The target was a bacterial CMP/dCMP-type deaminase domain-containing protein.

Target sequence: MKTPEELMRLAMEEAELSVKKGNGPFAVVVVDQGGNIVWKDHDRQKELTDPTAHGEINAIRHLCKSLGTMSLKGYTFVTTSEPCPTCLTGMIKAKVSRNYYGAKTENTASLPLSAKYLASFAKKYPIEVIGGILAEETLSQRERLFGIK

Starting binder: MSELEKAKELASELLKTAEVIKEKSSDNDPEANKLLKSIMHESEDLAVKFNDPEIHKKASRVFQLYLPQ

In silico complex, binder last:
């Protein structure tokens, strides 16, 4: 079973791929109820001309379609950056149980709402949000990759 | 043939190719892993582009063949 840090390193590899493809430096790794890695995805906003095509949203769409369900209860999303409000609320809607994130997101597009603050309103389908997983490494990576773009 | 039907055929071919590579190679073969990784990414891109349940299921299968356990 991989640690949150090991999972974050895999997500960081996926973020490198995202930028090589011309997308933003953001990625996710998804773990099921049994602790198995079931998917990896990345930002595809430019690739798909879709401002909602963040790695988290792409992974939700894939897993729900592949599994034939709208519920990802028991699943963990490991994200290189703190999820933006779109993605955090998307994870709540999909009933995702846990989010580990790396670097904090301070300049979300139009909404300065933290993932932990938004998660505090999720009463029926709670989501545990834990930040700071390899925060220095993920921040350094994100800053370097933004310079490439 | 429609773009979706072409994509379904390609997803099937990608899965079949990944299965053959996995069957004929050892778990530590770096050339096989490189090919599997490339096939996995192409399968993922198809699933995202067409958003079709059949293509998504095949992409999950390719992902499982690639990911070392």
């Amino acid at each position: 079973m991989k640690t949150p840090e090991e999972l974050m390193r895999l997500a960081m590899e996926e973020a490198e791929l995202s930028v090589k493809k011309g997308n933003g430096p953001f990625a996710v790794v998804v773990v099921d109820q049994g602790g198995n890695i079931v998917w990896k995805d990345h930002d595809r906003q430019k690739e798909l001309t879709d401002p909602t095509a963040h790695g988290e949203i792409n992974a939700i769409r894939h897993l729900c379609k592949s599994l034939g369900t709208m519920s990802l209860k028991g699943y963990t999303f490991v994200t290189t950056s703190e999820p933006c409000p779109t993605c955090l609320t998307g994870m709540i809607k999909a009933k995702v149980s846990r989010n580990y994130y790396g670097a904090k997101t301070e300049n979300t597009a139009s909404l300065p709402l933290s993932a932990k603050y938004l998660a505090s309103f999720a009463k029926k389908y709670p989501i545990e949000v834990i930040g700071g997983i390899l925060a220095e490494e993920t921040l350094s990576q994100r800053e370097r990759l933004f310079g490439i773009k | 043939m429609s773009e979706l039907e072409k994509a379904k055929e390609l997803a099937s071919e990608l899965l079949k190719t990944a299965e053959v590579i996995k069957e004929k190679s050892s778990d530590n073969d770096p050339e096989a892993n490189k090919l599997l990784k490339s096939i996995m990414h192409e399968s993922e891109d198809l699933a995202v582009k067409f958003n079709d349940p059949e293509i998504h299921k095949k992409a999950s299968r390719v992902f499982q063949l690639y990911l070392p356990q």

All structures and effects on binding are a prediction model's presumably reasonable guesses; none was measured.

## Round 1: Positions 57, 59 and 63

Incorporating K57->E/A59->E/F63->K into the binder's third helix reduced predicted affinity. Neither the starting design nor the variant could be placed reliably on the target, so no contact explained the drop.

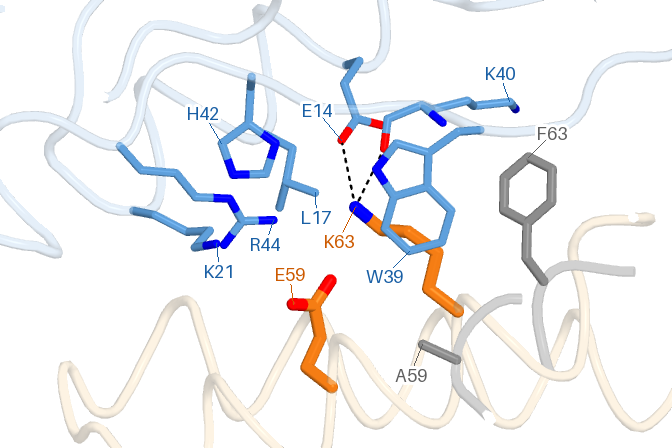
F63->K and A59->E near target W39, K40 and R44, with old side chains gray, new ones orange and target residues blue. Here and below, any dashes link polar atoms that lie close in one sampled model; the text follows the consensus of the predictions, so the two can differ.

## Round 2: Position 60

S60->Y, compared with the starting design, was predicted to weaken binding. This put a large ring on helix 3, but the docking remained too uncertain to interpret.

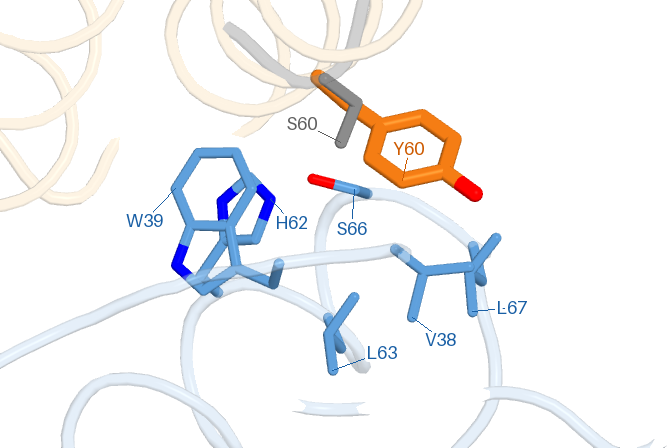
S60->Y near target V38, W39 and H62.

## Round 3: Position 59

With A59->D in place, modelled binding fell. Aspartate generally suits a helix less well than alanine, but there was no trustworthy interface to supply an explanation.

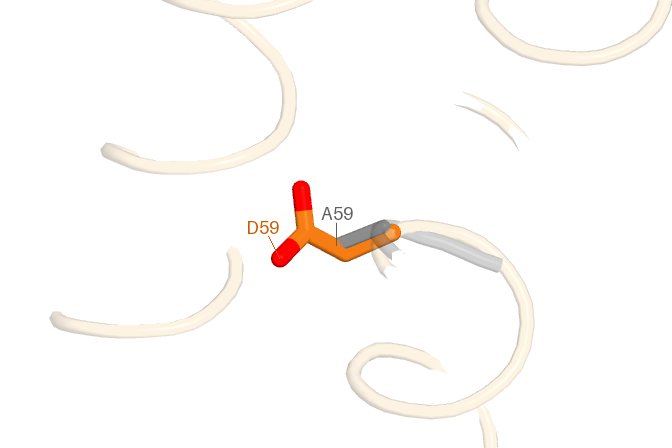
A59->D, with the old binder overlaid on the new pose and no target residue near enough to draw.

## Round 4: Position 59

Introducing A59->F also lowered predicted affinity, again without a defined binding mode. Neither an acid nor an aromatic ring had improved on alanine, and the starting sequence remained the working design.

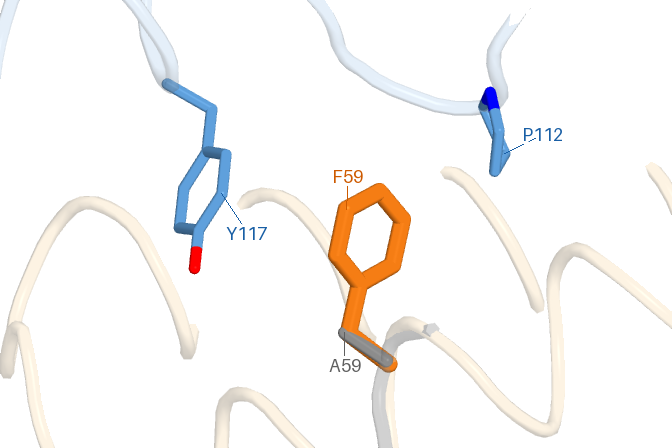
A59->F near target P112 and Y117, with the old binder overlaid on the new pose.

## Round 5: Positions 11, 44 and 56

A11->V/E44->R/H56->N was predicted to enhance affinity greatly over the working design, and all three replacements were kept. The binder now docked convincingly. On helix 2, its R44 formed a salt bridge with target E14, lay against target W39 and hydrogen-bonded to the backbone of target K40, although it also approached the like charge of the target's own R44. The former glutamate would presumably have been repelled by E14.

On helix 3, N56 rested against target H62, K65 and S66, while V11 in helix 1 made no persistent target contact. Because the replacements arrived together, their contributions could not be separated here.

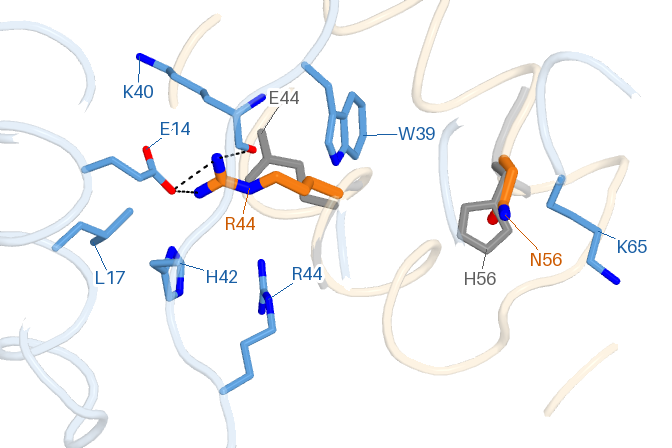
E44->R and H56->N with target E14, W39, K40, R44 and K65.

## Round 6: Position 41

With H41->D on helix 2, computed binding rose, and the aspartate was carried forward. Histidine had leaned on target L17, which aspartate only grazed. Elsewhere, binder N56 gained a hydrogen bond to target H62, while binder V48 lost contact with target N58. Since packing decreased, the benefit may have come from that hydrogen bond or from adding negative charge near the target helix bearing K21.

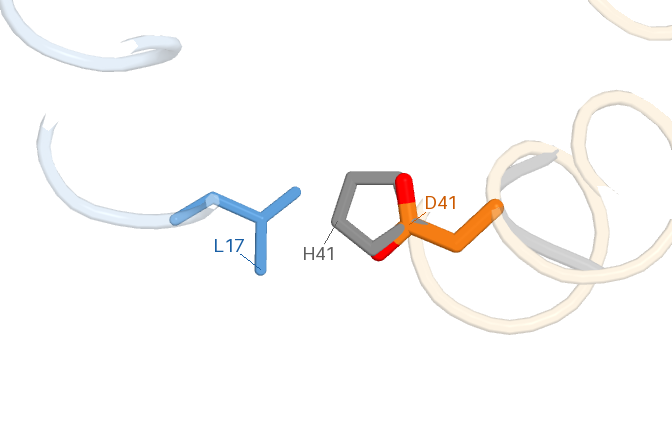
H41->D beside target L17.

## Round 7: Position 41

Incorporating D41->L reduced expected affinity, so aspartate stayed. Leucine restored packing against target L17, and binder R44 gained contact with target K40, but the hydrogen bond from binder N56 to target H62 disappeared. Hydrophobic contact at this position was apparently worth less than having an acid there.

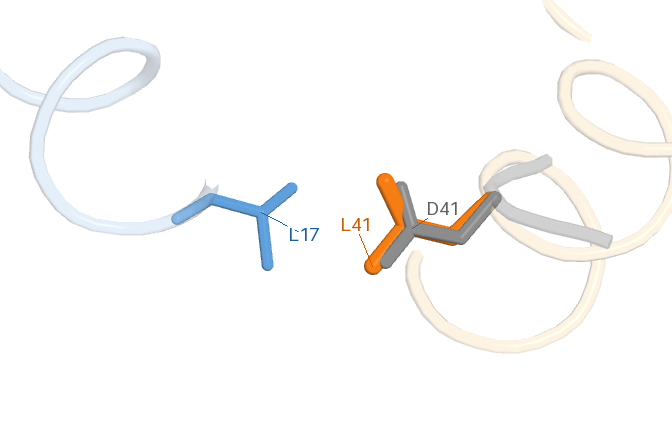
D41->L beside target L17.

## Round 8: Position 37

K37->E, compared with the working design, was predicted to strengthen binding, and it was retained. The lysine on helix 2 had only brushed target L17, and glutamate made no lasting contact, so the effect looked indirect. New salt bridges joined binder D41 to target K21 and binder R44 to target D41, although that arginine also came near the positive K21. Reversing the charge probably made this stretch of helix a better partner for the target lysine.

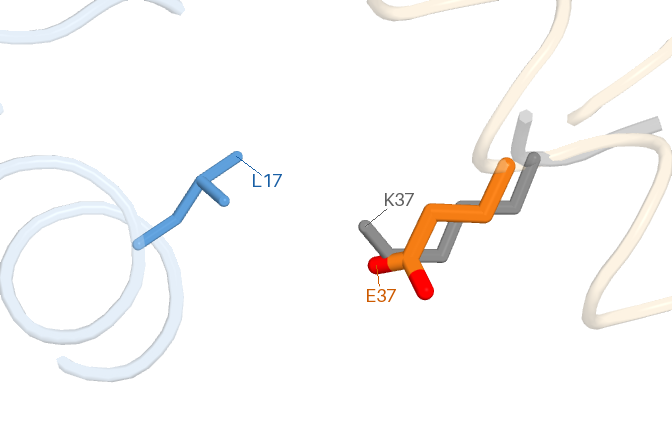
K37->E near target L17.

## Round 9: Position 66

With Y66->L on helix 3, predicted binding fell, and tyrosine was kept. It had both lain against target K40 and hydrogen-bonded to it, whereas leucine found no stable partner. Binder R44 also lost its bridge to target D41. New packing between binder M40 and target K40 evidently did not make up for the missing ring and hydroxyl.

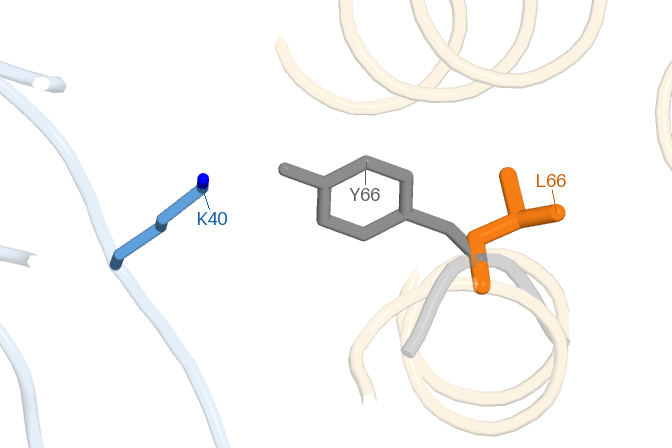
Y66->L beside target K40.

## Round 10: Positions 44, 47 and 67

Introducing R44->F/A47->R/L67->T sharply reduced predicted affinity, and the set was discarded. The variant no longer docked reliably. It had given up the salt bridges of binder R44, put a long cation where A47 skimmed target H62, and replaced the loop leucine that covered target I37. Any of these could have contributed.

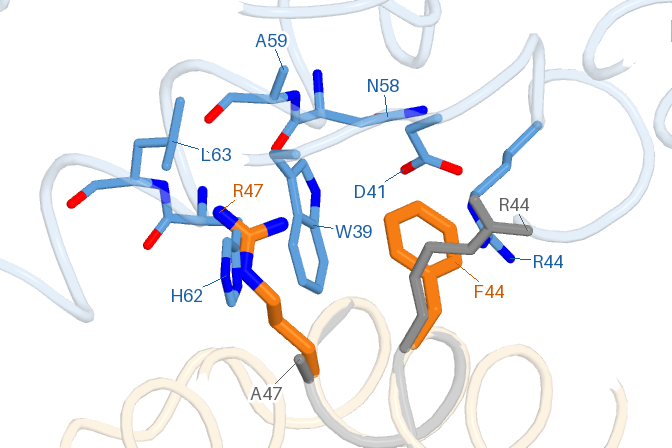
R44->F and A47->R, overlaid on the earlier pose, near target W39, D41, R44 and H62.

## Round 11: Positions 41, 48 and 59

D41->Y/V48->D/A59->I was predicted to bind far more weakly than the working design and was dropped. Previously, binder D41 had paired with target K21, V48 had rested on target R44, and A59 had lightly touched target W39 and H62. Lost charge pairing, lost packing and crowding were all plausible, but the variant gave no dependable pose to distinguish them.

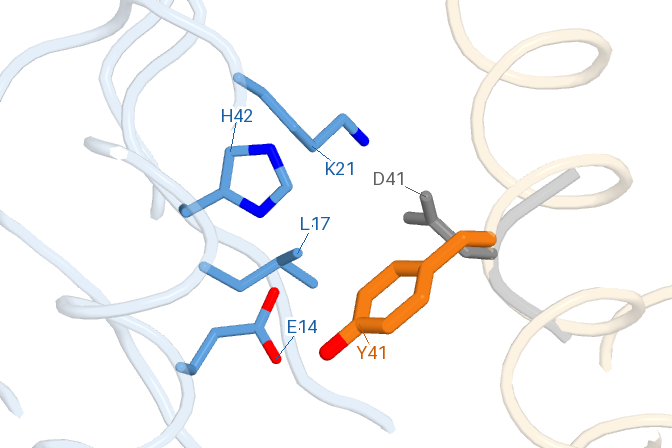
D41->Y, overlaid on the earlier pose, near target E14, L17, K21 and H42.

## Round 12: Position 44

With R44->Q in the binder, modelled binding fell, so arginine remained. Glutamine preserved the contact with target W39 and the hydrogen bond to the target K40 backbone, and even added one to target R44. It lacked the salt bridges to target E14 and D41, however, suggesting that the positive charge was worth its nearby repulsions.

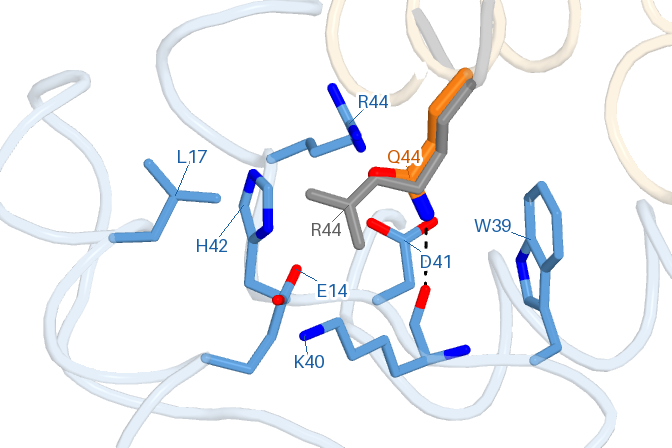
R44->Q among target E14, W39, K40, D41 and R44.

## Round 13: Position 53

Incorporating P53->D left predicted affinity about the same, and the working design kept its proline. This loop position traded packing against target K65 for a salt bridge to it. Ion pairs must compete with water, which may be why the exchange brought no clear gain.

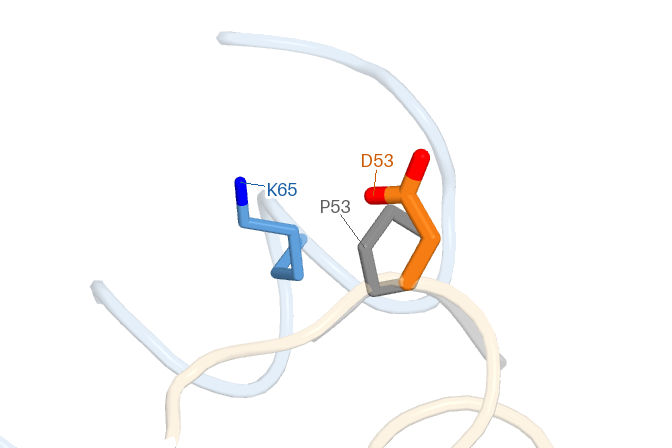
P53->D beside target K65.

## Round 14: Position 44

R44->N, compared with the working design, was predicted to reduce affinity greatly and was not kept. Of arginine's interactions, only packing against target W39 survived. Binder D41, N56 and Y66 also lost their polar links to target K21, H62 and K40, respectively, despite some added packing elsewhere. One methylene shorter than glutamine, asparagine probably could not reach the target backbone, letting the wider interface slip.

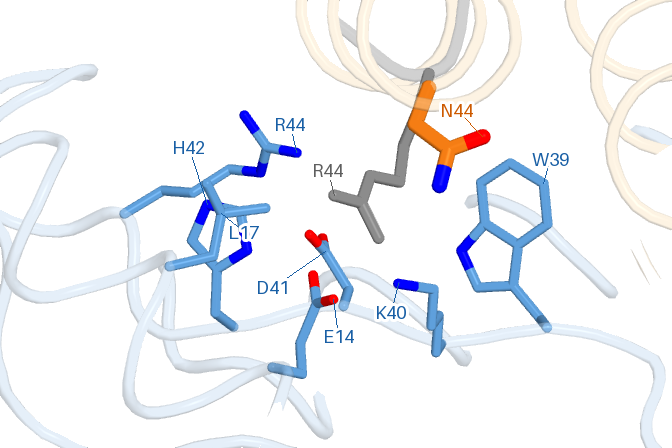
R44->N among target E14, W39, K40 and D41.

## Round 15: Positions 41, 48 and 60

With D41->P/V48->F/S60->L in place, computed binding fell steeply, and none was carried forward. The pose became uncertain. Proline removed the partner of target K21 and may have distorted helix 2, phenylalanine added bulk where valine had met target R44, and leucine could not make serine's hydrogen bond to target H62. Their individual costs were unresolved.

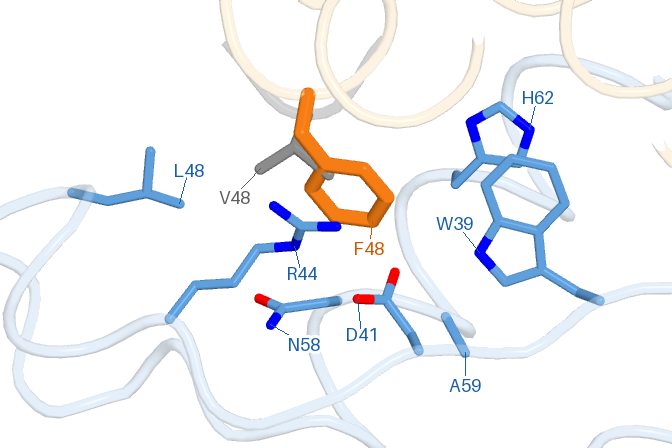
V48->F near target W39, R44, L48 and N58.

## Round 16: Position 41

Introducing D41->E did not appreciably alter predicted affinity, so aspartate stayed. The longer acid lay against target L17 instead of bridging to target K21, and binder R44 was no longer close to that lysine. Negative charge here seemed to matter more than one particular salt bridge.

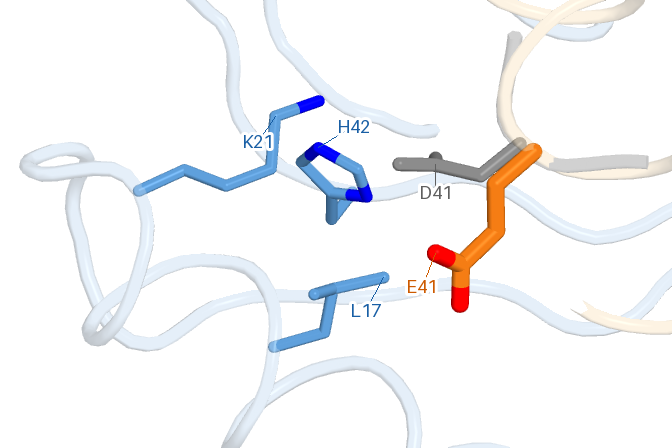
D41->E near target L17, K21 and H42.

## Round 17: Position 44

R44->F alone was predicted to bind much more weakly than the working design and was rejected. No reliable docking remained, so this replacement sufficed for the kind of collapse seen in round 10. A phenyl ring might suit target W39, but it could supply neither arginine's salt bridges nor its hydrogen bond to the target backbone.

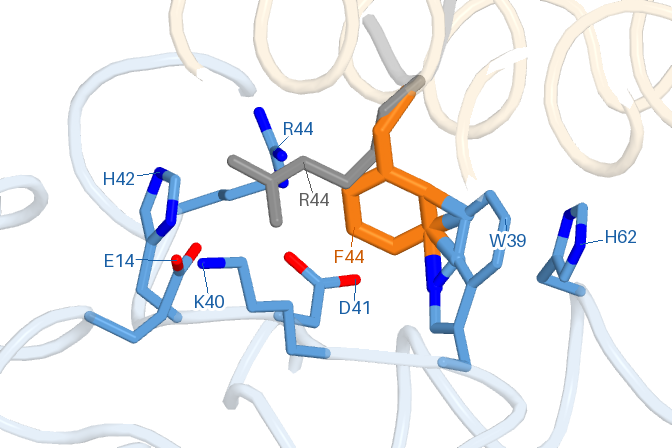
R44->F with target E14, W39, K40 and D41.

## Round 18: Position 60

With S60->Y in place, now in a well-docked binder, predicted binding fell sharply, and serine was retained. Tyrosine packed broadly against target V38, W39, L63, S66 and L67, and a backbone hydrogen bond appeared between binder N56 and target S66. Yet target H62 lost its hydrogen bonds from both S60 and N56. The ring probably disturbed a close polar fit that extra packing could not replace.

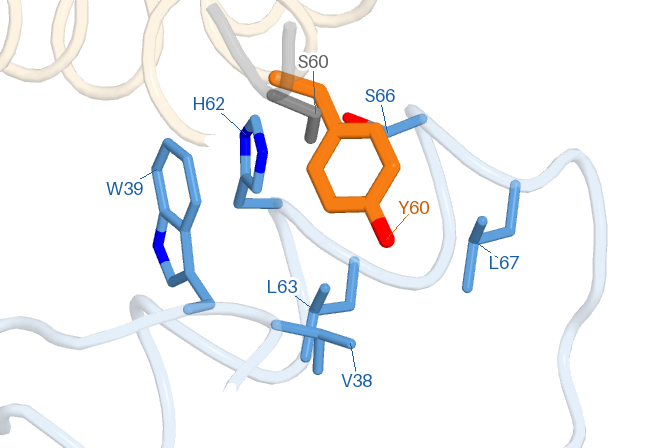
S60->Y among target V38, W39, H62, L63, S66 and L67.

## What the predictions favor

The best design came from round 8 and carried A11->V/K37->E/H41->D/E44->R/H56->N. It had a confidently modelled interface and far better predicted binding than the start.

Final binder: MSELEKAKELVSELLKTAEVIKEKSSDNDPEANKLLESIMDESRDLAVKFNDPEINKKASRVFQLYLPQ

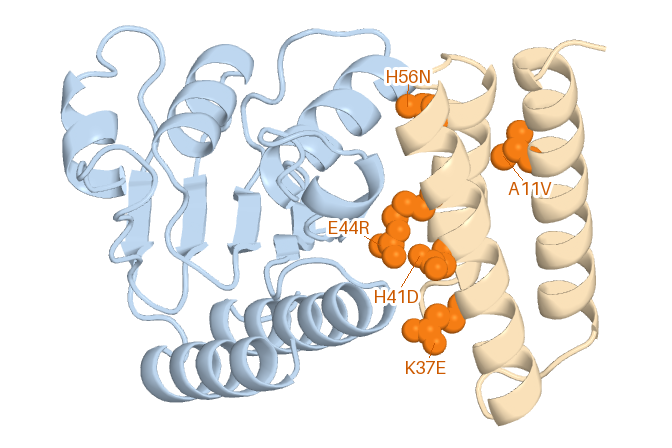
The final complex, with the target pale blue, the binder pale orange and side chains that differ from the start as orange spheres.

The predictions most clearly favored arginine at binder position 44, long enough to lie along target W39 and reach the K40 backbone, and charged to pair with target E14 and D41. Nearby, they preferred glutamate at binder position 37 and either acid at 41. Binder D45, never varied, bridged to target K21 and R44, while binder V48 packed against that arginine.

Along helix 3, the favored arrangement used small polar side chains, N56 and S60, to hydrogen-bond with target H62. Binder F63, Y66 and the following loop residue L67 covered the target stretch from I37 to K40, with tyrosine preferred over leucine at 66. Binder loop position 53 accepted proline or aspartate beside target K65.

The models argued against neutral replacements at binder position 44, leucine at 41 and a bulky ring at 60. On this surface, added packing repeatedly failed to compensate for lost hydrogen bonds and charge pairing.